# A nanobody against a polyketide cyclase

The site on this polyketide cyclase posed a problem of mixed chemistry: nonpolar side chains lay among charged ones, on a surface built from helices, loops and strands. A binder had to cover the nonpolar patches without leaving nearby charges or backbone groups unpartnered.

Target sequence: MSKLKNNVEKLNALIREGKIREAFEKYYGDDVITQVNGNPPIHGKEANRKREVIFLQEIEKLNNAEINSVTFGGTEDNISMTEWAINIENKEGVKKIIYRVNVQHWKDNKIIDEKIYFCGDQKF

Starting nanobody (VHH): DVQLVESGGGVVQPGGSLRLSCVASGYDISNSRTGWYRQAPGKEREKVAHIFIFGIADYADSAKGRFTISRDESKNTVYLQMNSLRPEDTAAYYCRAVRFGKDAEYWGQGTLVTVSS

Residues are numbered sequentially along each chain, not by an antibody scheme. Every structure and binding effect described here was predicted by computation, not measured. Each mutant was built on and compared with the template, the best design up to that point. All replacements were in the nanobody.

## CDR2 and the target's helices

The first mutant was F54Y + D58Y + D103N. F54 had packed against target R21, F24, E25, R49 and E52, D58 had hydrogen-bonded to target Q57, and D103 had no steady partner. The calculation disfavored it. No reliable pose emerged, leaving the cause open.

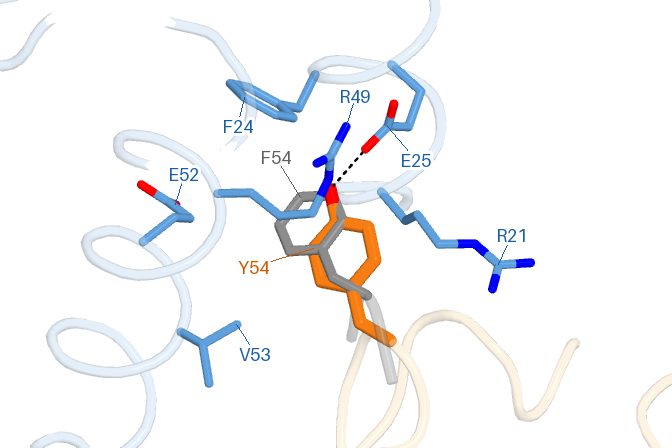
F54Y near target R21, F24 and E25, with the old side chain gray, the new one orange and target residues blue. The close-ups each come from a single predicted structure, whose polar contacts are dashed; some don't hold up in repeat predictions, and the text doesn't count them.

N31Y + F54W + R96Y altered the same phenylalanine, along with N31, which touched target K19, R21 and E22, and R96, which formed a salt bridge with target E60. This mutant was strongly disfavored and could not be placed with confidence. Its larger rings may have crowded the interface.

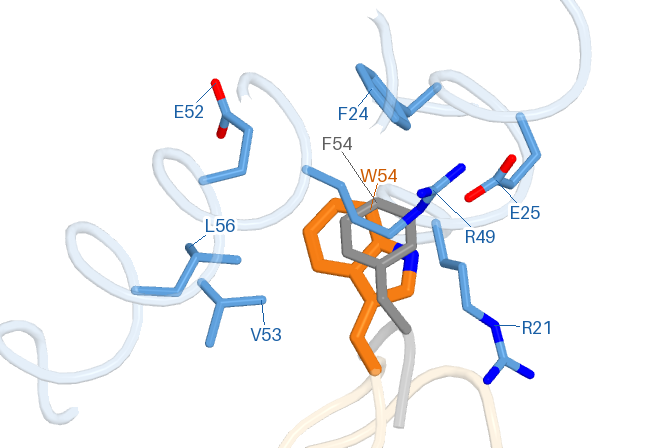
F54W near target R21, F24, R49 and L56.

## CDR3 and its neighboring loops

In R33D + I53Y + F100V, the old arginine had bonded to target E60 and the adjoining backbone, I53 had rested on target I20 and L56, and F100 had covered target R16 to G18, L62, N64 and A65. The calculation weighed heavily against the change. The pose was uncertain, but an aspartate facing E60 would be expected to repel it.

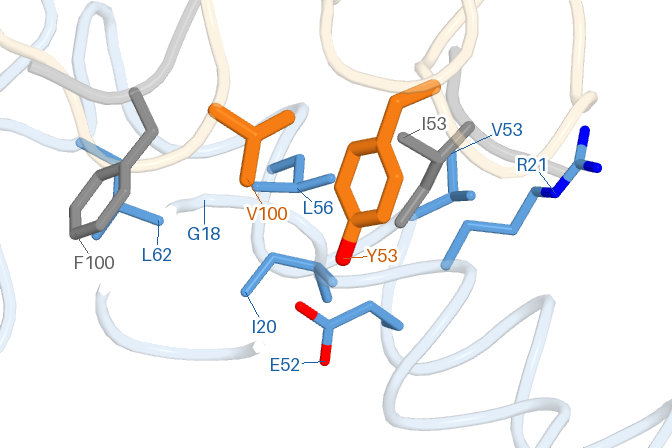
F100V and I53Y laid onto the earlier design's pose, near target G18, I20, L56 and L62.

F52L + V98E + E105D changed a ring lying on target V53, L56 and Q57, and two residues touching target K61, E105 through a salt bridge. It too was strongly disfavored. Without a dependable pose, no single replacement could be blamed.

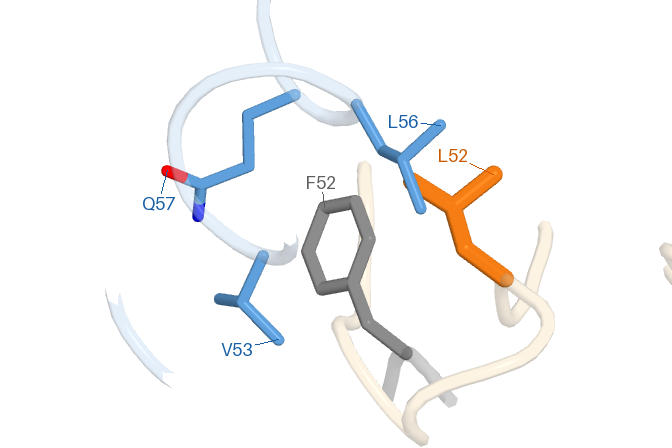
F52L near target V53, L56 and Q57.

R33L + F54L + F100L put leucine in place of a partner of target E60 and the rings near target F24 and L62. The prediction was much less favorable, and the pose unresolved. Leucine offers neither charge nor a flat aromatic face, and either loss may have mattered.

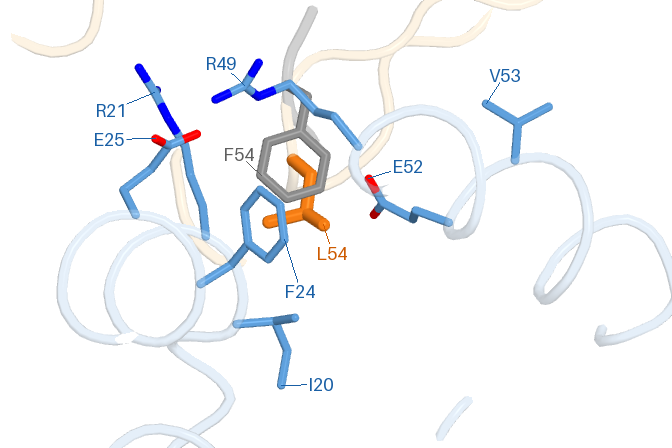
F54L near target R21, F24, R49 and E52.

Next came S30D + D58Y + F100Y. S30 had only grazed target R21, D58 had bonded to target Q57, and F100 had lain between target R16 and A65. The calculation favored this mutant, which became the template. D30 formed a salt bridge with R21, while the nanobody's E73 lost its own. Y58 packed on target V53 and Q57, and Y100 shifted to target G18, I20, L56 and L62. Charge pairing and nonpolar coverage may both have helped.

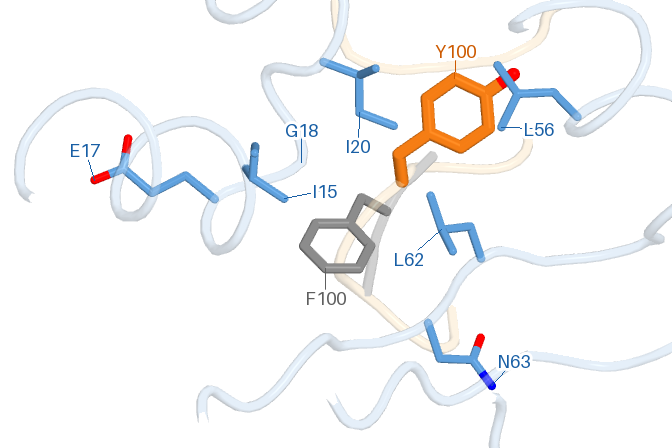
F100Y near target G18, I20, L56 and L62.

R33K + G101F + D103N followed. R33 had paired with target E60, and G101 had made backbone hydrogen bonds with target L62 and N63. In this template, D103 touched target N63 and paired with K61 and K95, but sat near the like-charged E89. The mutant was strongly favored and carried forward.

F101 kept the backbone bond to L62 and packed against target I15, G18, I20, L62, N64, A65 and I86. N103 bonded to N63 backbone to backbone, K33 retained the E60 salt bridge, and the nanobody's K47 joined it. Filling a largely nonpolar pocket that glycine could not occupy was a plausible source of the gain, although no mutant isolated it.

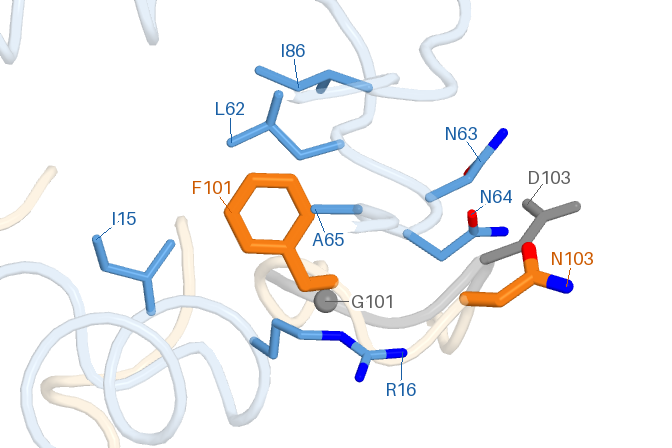
G101F and D103N near target I15, L62, N63, A65 and I86.

## The aromatic contacts and their charged rim

F54Y was then tested alone, at the ring lying among target R21, F24, E25, R49, E52 and V53. The calculation strongly disfavored it. Y54 gained a hydrogen bond to E25 but lost the packing on F24 and E52. Accommodating the hydroxyl probably displaced the ring, at a cost the new bond did not repay.

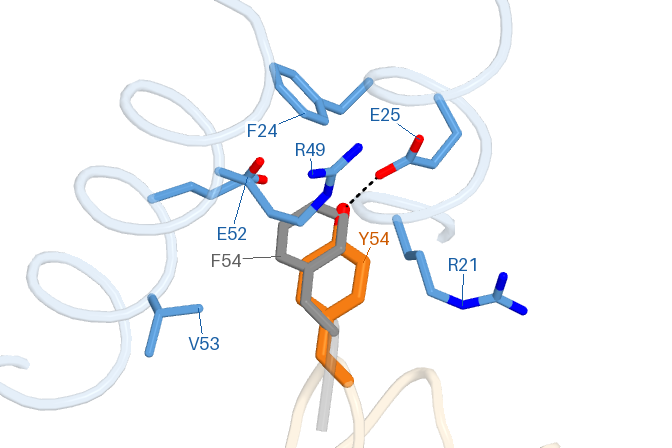
F54Y near target F24, E25, R49 and E52.

N31Q + R96N + F101Y replaced an asparagine on target G18 and K19, an arginine paired with target E60, and the pocket phenylalanine. This combination was disfavored. Q31 reached the target backbone at R21 and E22, and Y101 kept the pocket contacts. However, N96 had no steady partner and the nanobody's K33 also lost its E60 salt bridge. Weaker charge pairing or a buried hydroxyl could account for the result.

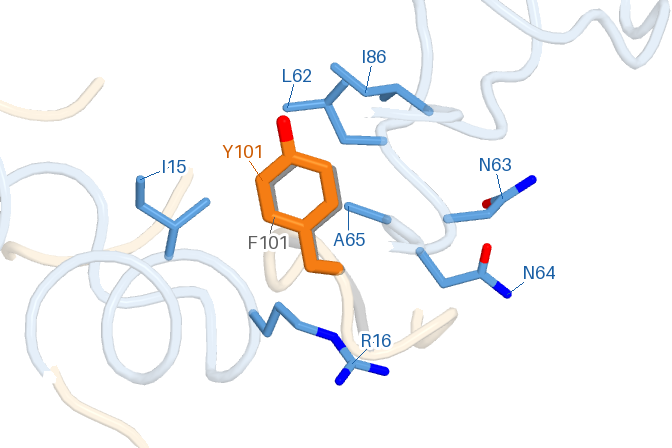
F101Y near target I15, L62, A65 and I86.

D30S + Y58D + K102R restored two starting residues, in place of those touching target R21, V53 and Q57, and changed a lysine that touched target E17 and bonded to the N63 backbone. The calculation preferred the template. S30 and D58 hydrogen-bonded to R21 and Q57, and R102 to the E17 backbone. These bonds apparently did not offset the loss of D30's salt bridge, the V53 packing and the N63 bond.

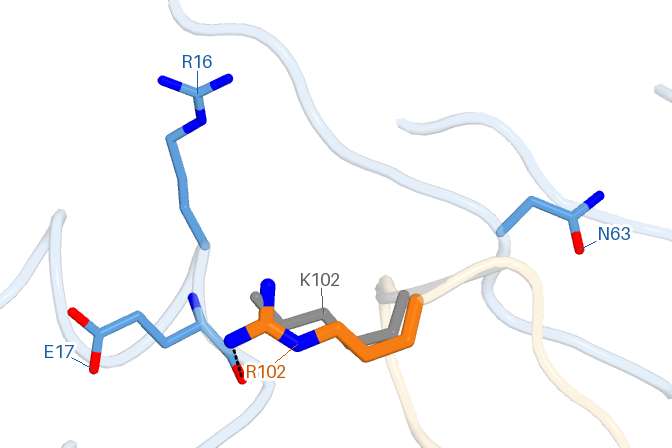
K102R near target R16, E17 and N63.

R96W + R99P + F101I affected a partner of target E60, an arginine that only brushed target L62, and the pocket ring. It was disfavored by a wide margin. W96 and P99 made no lasting contacts, I101 no longer reached target I15, I20, A65 or I86, and the salt bridges to E60 disappeared. An underfilled pocket and an unpaired acid were both likely contributors.

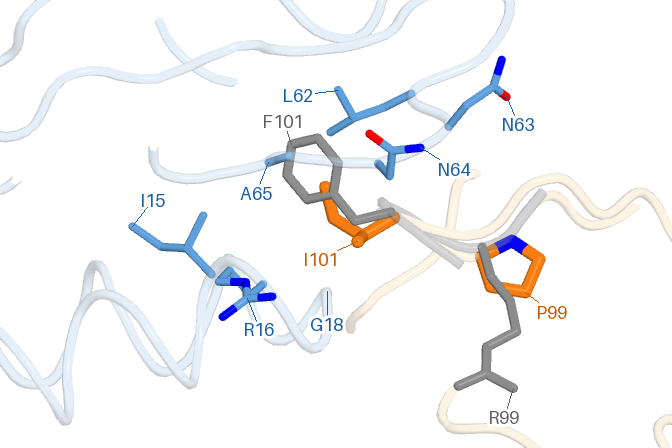
F101I and R99P near target I15, G18, L62 and A65.

## The edges of CDR1 and CDR2

In D30G + Y58E + Y100N, the aspartate had paired with target R21, Y58 had covered target V53 and Q57, and Y100 had covered target G18, I20 and L56. The mutant was strongly disfavored. G30 offered R21 only a backbone bond, E58 scarcely met Q57, and N100 touched G18, I20 and L62 but not L56. The nanobody's K33 and K47 also released target E60. Reduced packing and charge pairing probably outweighed the backbone bonds gained by its N31.

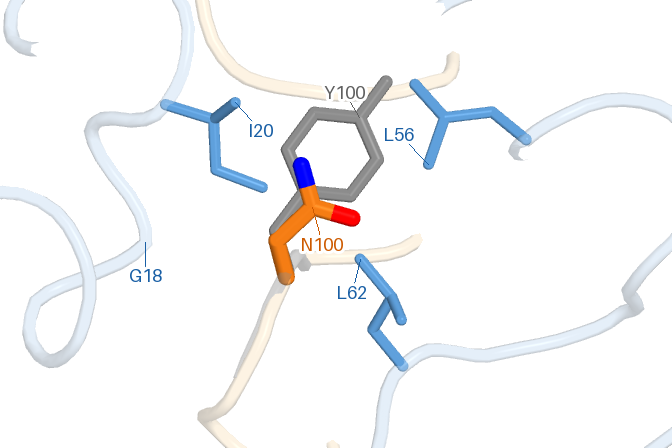
Y100N near target G18, I20, L56 and L62.

I56A shortened a side chain that had packed on target K50 and V53. This single replacement was favored by the calculation and entered the template. A56 touched only V53, which the nanobody's I53 now also reached, while its F54 and Y58 lost some packing. The smaller residue may have let CDR2 settle, but the contacts did not clearly explain the gain.

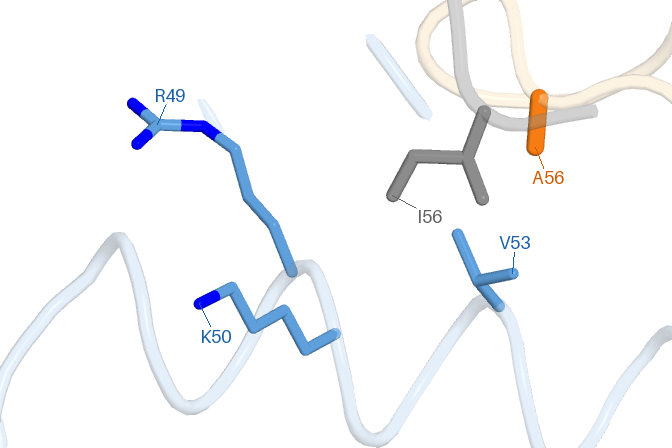
I56A near target R49, K50 and V53.

I53W + A56V + F101Y enlarged the isoleucine among target I20, R21, E52, V53 and L56, the alanine on V53, and the pocket ring. The calculation came out firmly against it and gave no trustworthy pose. Crowding was one possible cause.

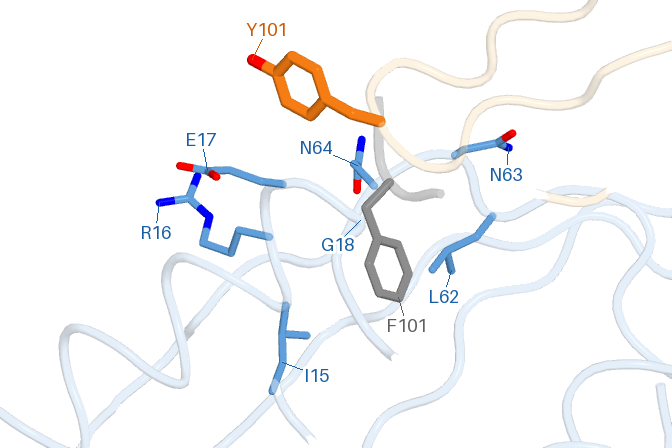
F101Y near target I15, G18, L62 and N64.

D30H + N31F + F52Y changed the salt-bridge partner of target R21, the asparagine on target G18 and K19, and the ring on target V53, L56 and Q57. This mutant was also strongly disfavored. Its placement was uncertain, so a penalty for removing the negative charge remained conjecture.

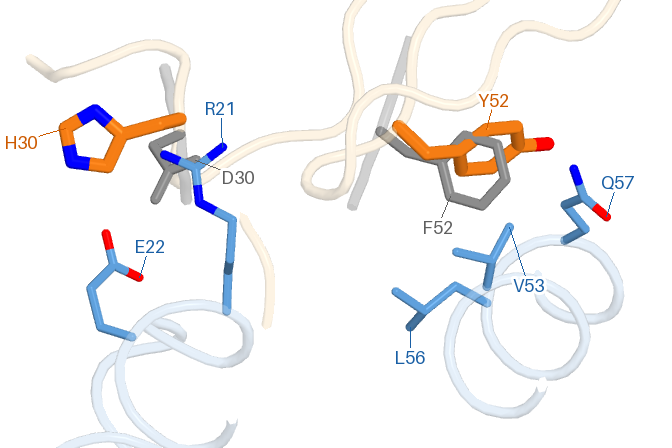
F52Y and D30H near target R21, E22, V53 and L56.

N31D + R96P + F101Y again altered the residues facing target K19, E60 and the pocket beside L62. It was heavily disfavored, with no reliable pose. Proline removed a positive charge and may have distorted the base of CDR3.

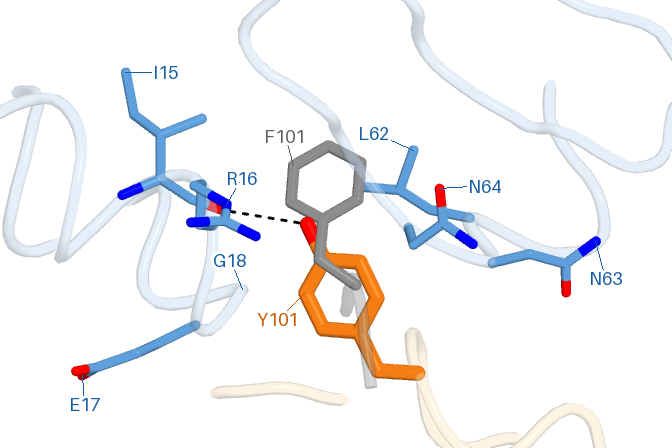
F101Y near target I15, R16, L62 and N64.

## What the target wants from a binder

The best design carried S30D + R33K + I56A + D58Y + F100Y + G101F + D103N. The calculation strongly favored it over the start and modelled its interface with confidence.

Final nanobody: DVQLVESGGGVVQPGGSLRLSCVASGYDIDNSKTGWYRQAPGKEREKVAHIFIFGAAYYADSAKGRFTISRDESKNTVYLQMNSLRPEDTAAYYCRAVRYFKNAEYWGQGTLVTVSS

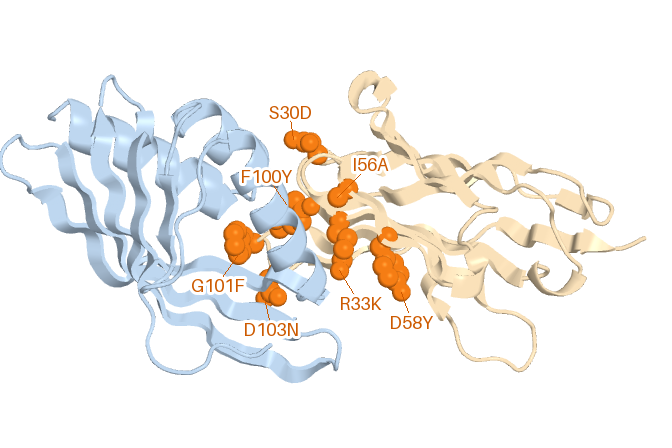
The final complex, with the target pale blue, the nanobody pale orange and side chains that differ from the start as orange spheres.

The predictions favored phenylalanine at two nanobody positions: 54, against target F24 and the surrounding charged side chains, and 101, in the pocket lined by target I15, I20, L62, A65 and I86. The nanobody's F52, I53 and Y100 covered the nonpolar surface between them, and alanine was preferred to isoleucine at 56. Y58 arrived in a favored mutant but had no steady contact in the final model.

Around this core, the favored design set an acid at 30 against target R21, bases at 33, 47 and 96 against target E60, and an acid at 105 against target K61. Its backbone at 101 to 103 hydrogen-bonded to the target strand at L62 and N63.

The clearest replacement to avoid was tyrosine at 54. The predictions also disfavored every mutant that replaced F101 or removed a positive charge at 33 or 96, although those changes were only tested in combination.